# Predicted effects of side-chain swaps in a minibinder for an HPt domain

## The problem this site poses

The target was an HPt domain-containing protein from Halieaceae. HPt domains typically relay phosphoryl groups in bacterial signalling. The site lay mostly on helices and mixed several kinds of chemistry: greasy patches around Val51, Leu54, Leu70 and Leu76, small residues such as Ala61 and Gly69, polar Ser65, Gln66 and Asn72, and charges at Lys53, Asp63 and Glu77. A binder had to cover the apolar surface without stranding the polar and charged groups beside it.

Everything reported here, structures and changes in binding alike, was computed, not measured.

Target sequence: MILGKFRAEIAGDIAALGELAASGDPEPIRALAHRLKGTCSNAQAMPISNVAKLLQTAMAAGDMSQAPGLINALQLERESLEQYLADKGL

Starting minibinder, 88 residues: SKKEKEKKKAQKFLADSESVVAFVEQALINKTNDPAEVKELAERFFSRFLKLFEKAKKNGLDEETLKKFEKIKKKFESVFEKLDKAIQ

Backbone model:
């Protein structure tokens, strides 16, 4: 997977998580968080992957109350990754 | 203006920080995640939060914004105490 496609994909996935959170159904969020965890782990984006793991675990337990904060944490870690890449000229 | 843009960025970051604190509070109540893993996330975020708070003070942001930084800092400190007890 090329870097630009990866960055667009995780940005889209996090945006989709934000939309899914409005539904009140934890299962679609759990499934997408599981995929995001794997995608980010495979690309060595471990801070994002670790937050996705926490989101997956909370949603698997049906705990929707944690979703807004964890999705915001995903966005913050994505922004941190973008800053890191910008600092490297990427 | 430069200072107004910095204030808007800080206010957005403060709102996001408050939602992270809320996540930690809910995680402590519901106990669905390992508190050590929750603390690790909170520590990463708090380190970044403190750097931005010091920057906001250095840049002379308005008193209302700095007061909100201090309030949220205290919320972080409170959840860290609870996290440490949960890990023991």
């Amino acid at each position: 997977m090329i870097l630009g496609k990866f960055r667009a994909e995780i940005a889209g996935d996090i945006a989709a998580l934000g939309e899914l959170a409005a539904s009140g159904d934890p299962e679609p969020i759990r499934a997408l968080a599981h995929r995001l965890k794997g995608t980010c782990s495979n690309a060595q984006a471990m801070p994002i992957s670790n937050v996705a793991k926490l989101l997956q675990t909370a949603m698997a337990a049906g705990d929707m109350s944690q979703a807004p904060g964890l999705i915001n944490a995903l966005q913050l870690e994505r922004e941190s990754l973008e800053q890191y890449l910008a600092d490297k000229g990427l | 203006s430069k200072k107004e843009k910095e204030k808007k960025k800080a206010q957005k970051f403060l709102a996001d920080s408050e939602s992270v604190v809320a996540f930690v509070e809910q995680a402590l109540i519901n106990k669905t995640n390992d508190p050590a893993e929750v603390k690790e996330l909170a520590e990463r975020f708090f380190s970044r939060f403190l750097k931005l708070f010091e920057k906001a003070k250095k840049n002379g942001l308005d008193e209302e914004t700095l007061k909100k930084f201090e309030k949220i800092k205290k919320k972080f400190e409170s959840v860290f105490e609870k996290l440490d007890k949960a890990i023991q």

The starting design used two helices and the loop between them. On helix 1, Phe23 packed on the target's Gln66, Gly69 and Leu70, while Ser19 hydrogen-bonded to Asn72. In the loop, Asn33 hydrogen-bonded to the backbone of Leu54. On helix 2, Glu37 and Arg44 formed salt bridges with Lys53 and Glu77, and Leu41 packed on Val51 and Leu54. This design was the first current lead.

## F23Q

This variant replaced the aromatic Phe23 of helix 1 with a polar amide. It was predicted to bind more weakly, and the current lead stayed in place. Gln23 gained a hydrogen bond to the target's Gln66 and still packed on Gly69 and Leu70, but the bond from the binder's Asn33 to the Leu54 backbone disappeared. Probably one polar contact did not repay the lost aromatic surface.

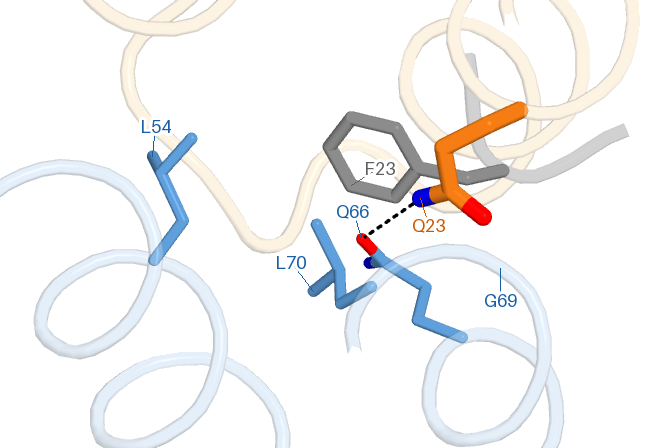
Close-up of F23Q with target residues Leu54, Gln66, Gly69 and Leu70 in blue, the old side chain in gray and the new one in orange. Dashes in these pictures mark polar contacts in a single prediction; the description keeps to bonds found in a majority of the models.

## Q26H

Here Gln26, further along helix 1, became histidine. The prediction put the variant about level with the current lead, which was kept. Gln26 had both hydrogen-bonded to and packed on the target's Ser65; His26 kept only the packing. That hydrogen bond therefore seems to have contributed little to predicted affinity.

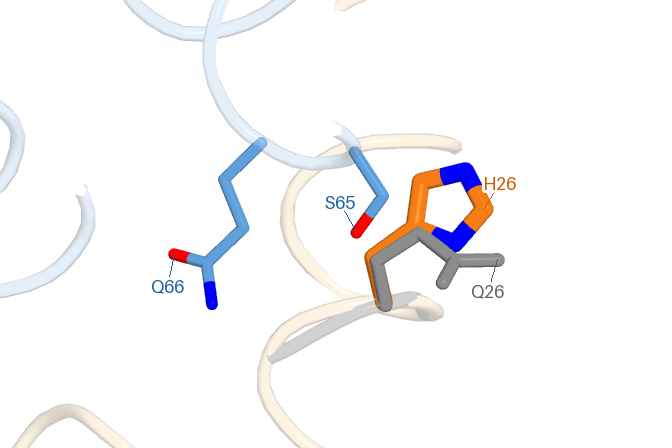
Close-up of Q26H with target residues Ser65 and Gln66.

## Q26Y with R44T

Two swaps were made together: Gln26 to tyrosine on helix 1 and Arg44 to threonine on helix 2. Predicted affinity fell steeply, and the current lead was unchanged. The variant had no reliably predicted bound structure, so its new contacts cannot be described. Threonine is uncharged and could not have kept Arg44's salt bridge with the target's Glu77, one plausible source of the loss, but the pair does not separate the two effects.

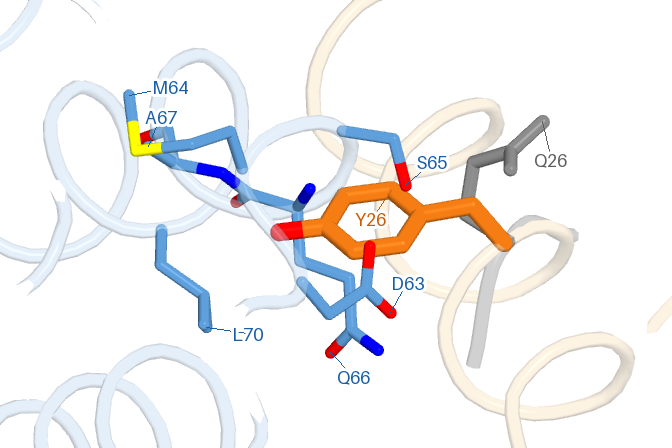
Close-up of Q26Y, laid onto the earlier design's pose, with target residues Asp63, Met64, Ser65, Gln66, Ala67 and Leu70.

## F23L with Q26M

This variant changed Phe23 to leucine and Gln26 to methionine, both on helix 1. It came out far behind in the prediction and was not carried forward. In the lead, Phe23 covered Gln66, Gly69 and Leu70 while Gln26 met Ser65; no dependable pose showed what replaced those contacts. Leucine is greasy but lacks an aromatic ring, which may have mattered, though the methionine could equally share the blame.

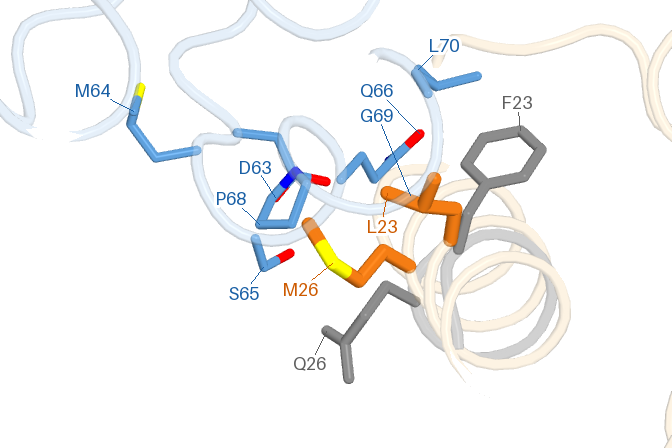
Close-up of F23L and Q26M, laid onto the earlier design's pose, with target residues Asp63, Met64, Ser65, Gln66, Pro68, Gly69 and Leu70.

## N33F

The loop residue Asn33 was exchanged for phenylalanine. The variant was predicted to bind more weakly, so the current lead remained. Phe33 packed on the target's Leu54, Thr57 and Ala58, a slightly wider footprint, but could not make the side-chain hydrogen bond to the Leu54 backbone. Packing by Asp16, Asn30 and Thr32 was lost too, despite a new salt bridge from Arg48 to Glu79. The likely lesson is that added greasy surface did not compensate for the lost polar contact.

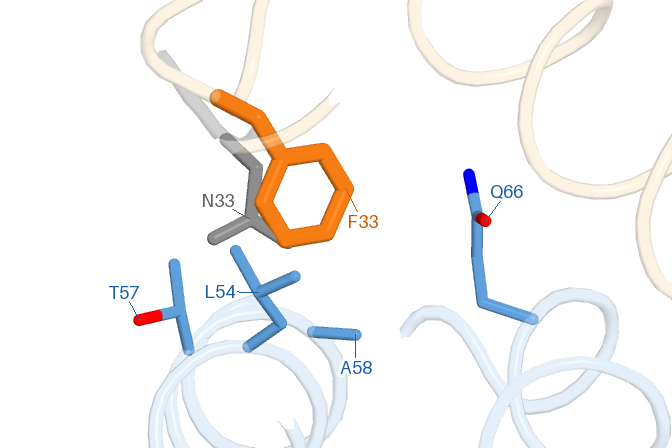
Close-up of N33F with target residues Leu54, Thr57, Ala58 and Gln66.

## K9R with R48K

Both swaps exchanged one basic residue for another, at position 9 on helix 1 and position 48 on helix 2. Predicted affinity rose, and this variant became the current lead. Residue 9 had no steady target contact before or after. At position 48, arginine's hydrogen bond to the Leu76 backbone gave way to one from lysine to Ser80. That trade does not clearly explain the gain, and neither swap can be credited alone.

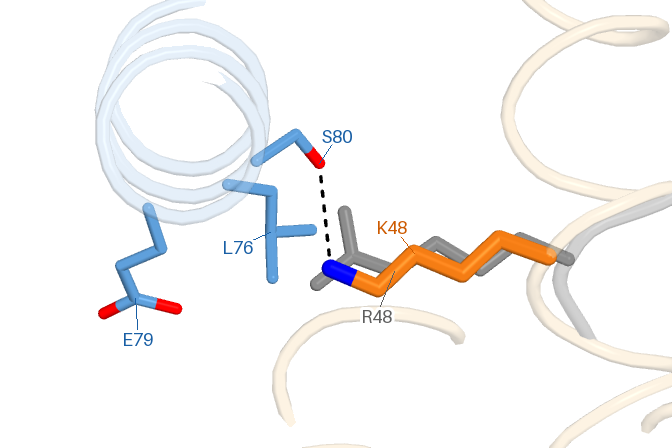
Close-up of R48K with target residues Leu76, Glu79 and Ser80.

## K12H with F23L

Lys12 became histidine and Phe23 became leucine, both on helix 1. The variant was predicted to bind far more weakly, leaving the current lead as it was. Lys12 had only grazed the target's Glu79, whereas Phe23 packed on Gln66, Gly69 and Leu70. The larger role of Phe23 makes its loss the likelier cause, but without a trustworthy pose this remains a suspicion.

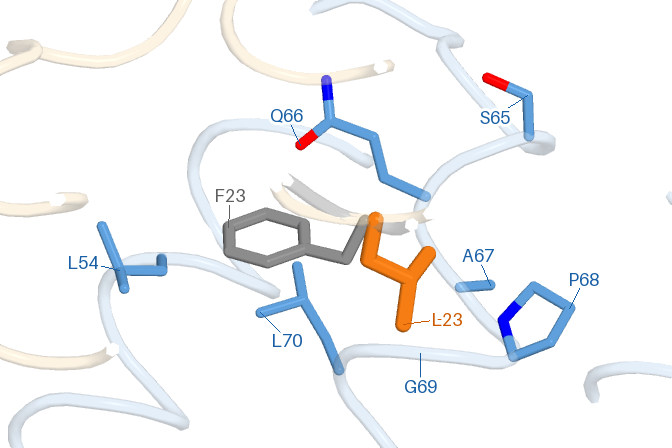
Close-up of F23L, laid onto the earlier design's pose, with target residues Leu54, Ser65, Gln66, Ala67, Pro68, Gly69 and Leu70.

## D16E with N33D

Asp16 on helix 1 was lengthened to glutamate, and Asn33 in the loop became aspartate. The prediction placed this variant far behind, and the lead did not change. Asp16 had packed on the target's Leu76, and Asn33 had bonded to the Leu54 backbone and packed on Leu54 and Thr57. No confident structure survived to show the new arrangement. Aspartate brings a negative charge and lacks asparagine's amide, which may have disturbed the loop contact, but the pair leaves this open.

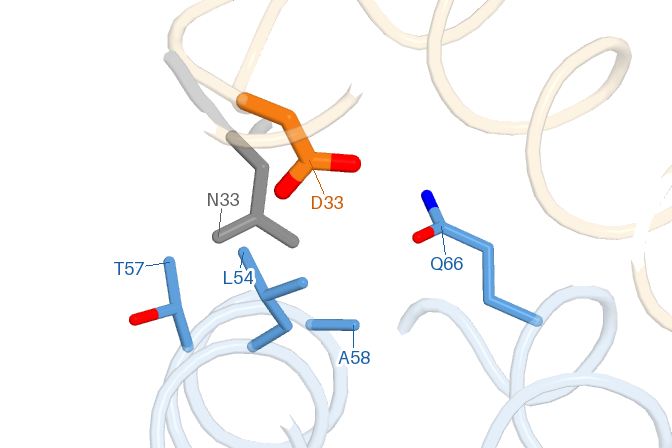
Close-up of N33D, laid onto the earlier design's pose, with target residues Leu54, Thr57, Ala58 and Gln66.

## D16E with K48G

The same Asp16 to glutamate swap was now paired with Lys48 to glycine on helix 2. Predicted affinity fell, and the current lead was retained. Glu16 still packed on Leu76 but sat close to the target's Glu79, a like charge. Gly48, with no side chain, lost the hydrogen bond to Ser80. Arg44 gained packing on Glu77. Either the repulsion or the missing lysine could account for the loss.

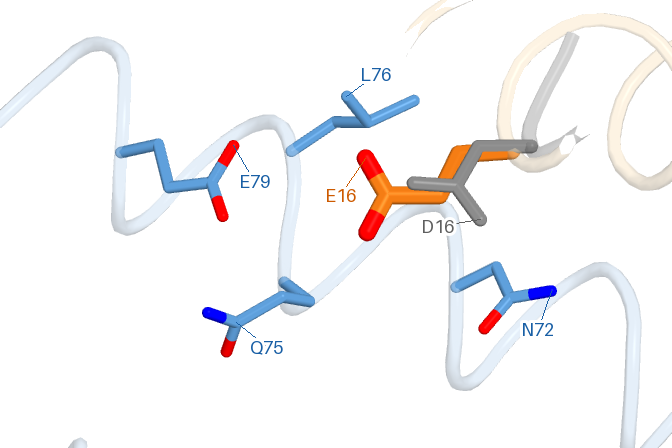
Close-up of D16E with target residues Asn72, Gln75, Leu76 and Glu79.

## F23Y with T32E

Phe23 on helix 1 gained a hydroxyl as tyrosine, and Thr32 in the loop became glutamate. This variant came out ahead in the prediction and became the current lead. Tyr23 kept its packing on Gln66 and Leu70 but not on Gly69. Glu32 gave up threonine's hydrogen bond to Gln66 and made only slight contact with Thr57 and Ala61. Elsewhere, Ser19 now packed on Pro68 and Val20 on Gly69, while Gln26 lost its contacts with Ser65. These mixed changes do not show which swap helped.

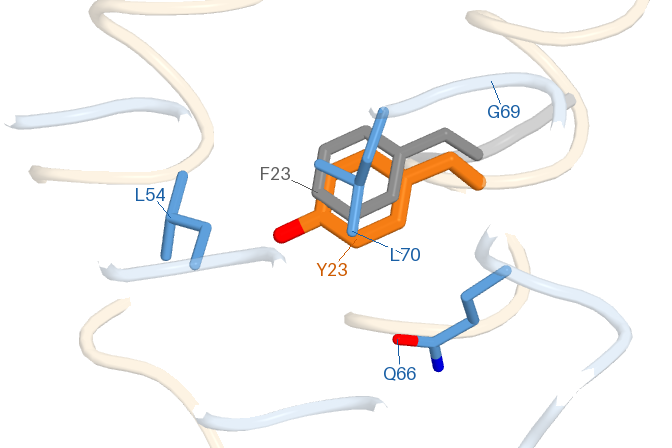
Close-up of F23Y with target residues Leu54, Gln66, Gly69 and Leu70.

## E37K with E40Q

On helix 2, Glu37 was reversed to lysine and Glu40 neutralized to glutamine. Predicted affinity dropped sharply, and the lead stood. Glu37 had formed a salt bridge with the target's Lys53; Glu40 had little contact, only near Asn50. Placing lysine opposite Lys53 would set like charges together, the probable problem, although the pose was too uncertain to confirm it.

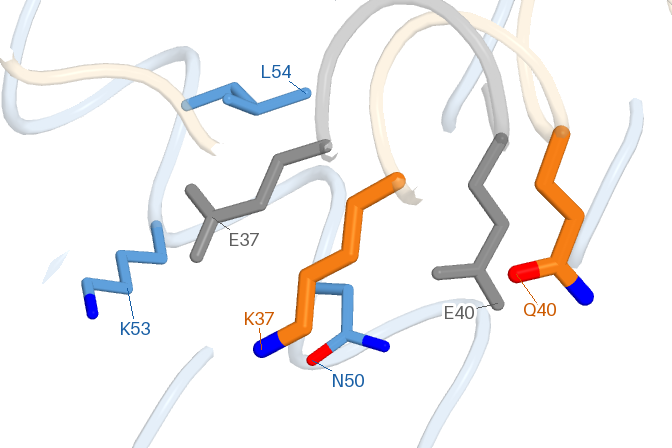
Close-up of E37K and E40Q with target residues Asn50, Lys53 and Leu54.

## D16K

Asp16 on helix 1 was switched from acidic to basic. The variant was predicted to bind about as well as the current lead, which was kept. Lys16 still packed on the target's Asn72 and added a hydrogen bond to Gln75. Against that, Phe45 lost its packing on Ala73, and Glu32 came near Asp63, another acid. These gains and losses may have roughly cancelled.

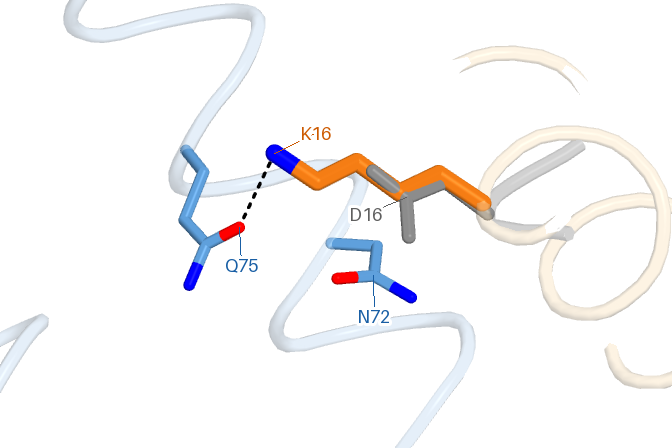
Close-up of D16K with target residues Asn72 and Gln75.

## D16L with S19H

Two helix 1 positions changed: Asp16 to leucine and Ser19 to histidine. The variant was predicted to bind far more weakly and was dropped. Ser19 had packed on the target's Pro68 and hydrogen-bonded to Asn72, next to which Asp16 also packed. Histidine is much bulkier than serine and may not have fitted there, but no reliable pose was available and the swaps were not separated.

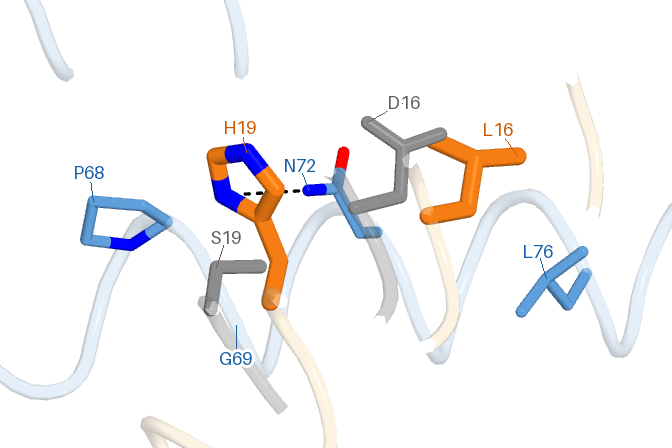
Close-up of S19H and D16L with target residues Pro68, Gly69, Asn72 and Leu76.

## A27S with E37K

Ala27 on helix 1 became serine, and Glu37 on helix 2 again became lysine. Predicted affinity fell heavily, so the lead was unchanged. Ala27 had only brushed the target's Gln66, while Glu37 held the salt bridge to Lys53. As before, like charges at Lys53 are the likelier explanation, inferred without a dependable structure.

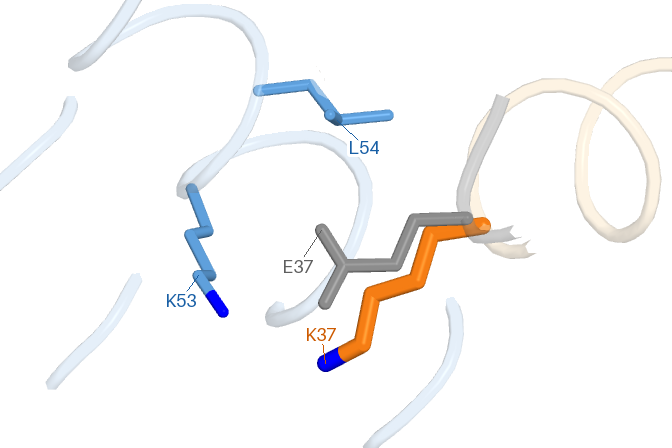
Close-up of E37K, laid onto the earlier design's pose, with target residues Lys53 and Leu54.

## E37M

This time Glu37 alone was changed, to the uncharged methionine. The prediction showed no real difference, and the current lead was kept. The salt bridge to Lys53 was gone, but Met37 packed on the target's Asn50, Lys53 and Leu54. Apolar contact apparently made up for the lost charge pair, so a negative charge here looks useful rather than essential.

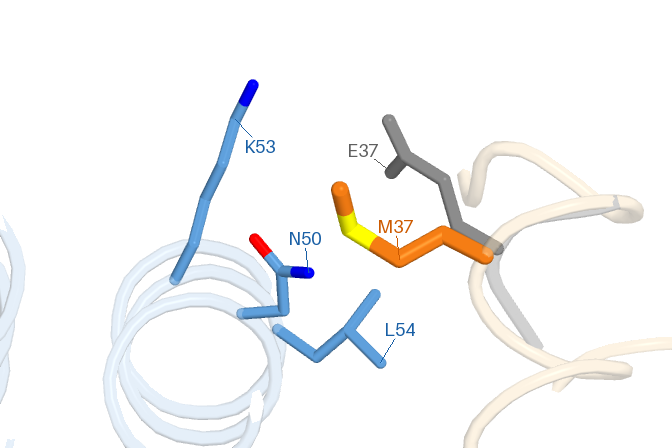
Close-up of E37M with target residues Asn50, Lys53 and Leu54.

## S19G with Y23E

On helix 1, Ser19 was cut back to glycine and Tyr23 became glutamate. The variant fell far behind in the prediction, and the lead remained. Glycine could not keep serine's side-chain hydrogen bond to Asn72, and glutamate would put a charge where Tyr23 had packed on Gln66 and Leu70. Either change could have hurt; no confident pose distinguished them.

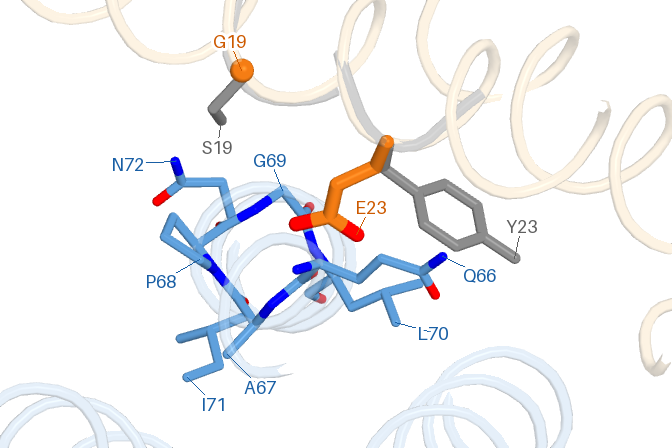
Close-up of Y23E and S19G, laid onto the earlier design's pose, with target residues Gln66, Ala67, Pro68, Gly69, Leu70, Ile71 and Asn72.

## Y23F

Tyr23 lost its hydroxyl, restoring phenylalanine while Glu32 stayed. Predicted affinity rose, and the variant became the current lead. Phe23 packed on Gly69 as well as Gln66 and Leu70. Glu32 now packed on Ala61, and Asn33 hydrogen-bonded to the Leu54 backbone and packed on Thr57; Arg44's packing on Glu77 was lost. The purely apolar ring probably suits this patch better. This lead differed from the one before F23Y with T32E only by Glu32, so the prediction favors that swap in its own right, though its contacts do not make the reason obvious.

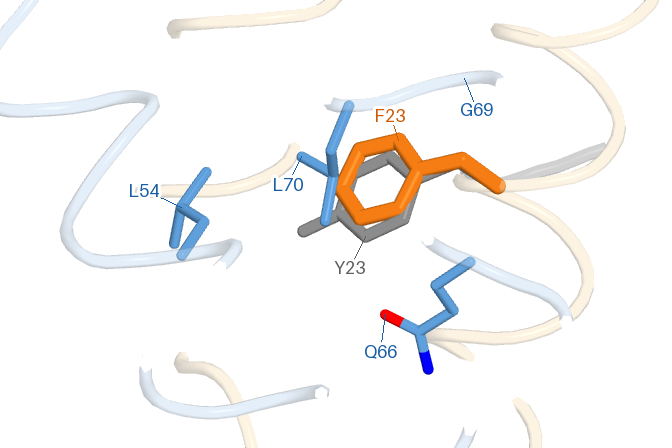
Close-up of Y23F with target residues Leu54, Gln66, Gly69 and Leu70.

## The overall best design

The Y23F variant was the overall best. It carried K9R, T32E and R48K relative to the start, with Phe23 back in place, and was predicted to bind much more tightly than the starting design.

Best design: SKKEKEKKRAQKFLADSESVVAFVEQALINKENDPAEVKELAERFFSKFLKLFEKAKKNGLDEETLKKFEKIKKKFESVFEKLDKAIQ

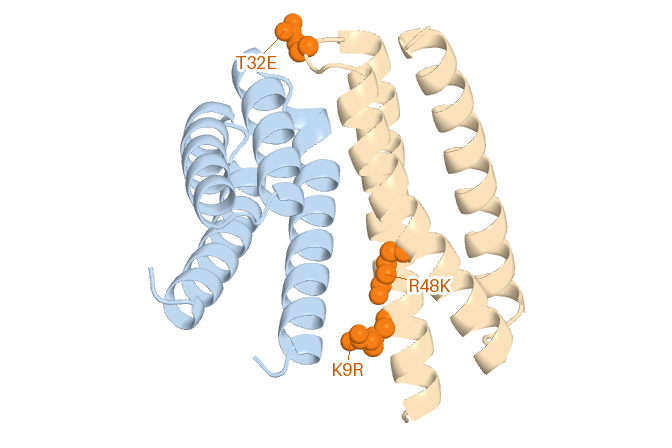
The whole final complex, with the target in pale blue, the binder in pale orange and the side chains that differ from the start as orange spheres.

## What this target wants from a binder

The predictions favor a flat aromatic side chain at position 23, against the target's Gln66, Gly69 and Leu70. Phenylalanine beat both glutamine and tyrosine in single swaps; leucine and glutamate appeared only in pairs that fared badly, so they are doubtful rather than excluded.

Position 33 favors asparagine, whose side chain reaches the Leu54 backbone. Phenylalanine packed more widely there yet lost ground, and aspartate is suspect from one pair. Nearby, glutamate at position 32 was favored over threonine, for reasons the contacts leave unclear.

Opposite Lys53, position 37 accepted an acid or an apolar methionine. Lysine is best avoided: both pairs containing it did very poorly. Arg44 matches Glu77 in charge, and its one replacement, threonine, belonged to a failed pair.

Some positions were more forgiving. Position 26 tolerated histidine, and position 16 tolerated lysine, while glutamate at 16 risks crowding Glu79. Ser19, small enough to sit against Pro68 and bond to Asn72, is worth keeping, though it was never tested alone. Lysine at 48 arrived in a winning pair, and glycine there in a losing one, so its own value remains uncertain. Leu41 and Phe45 supply apolar cover over Val51, Leu54, Ala73 and Leu76; neither was varied, so their importance is inferred from contacts alone.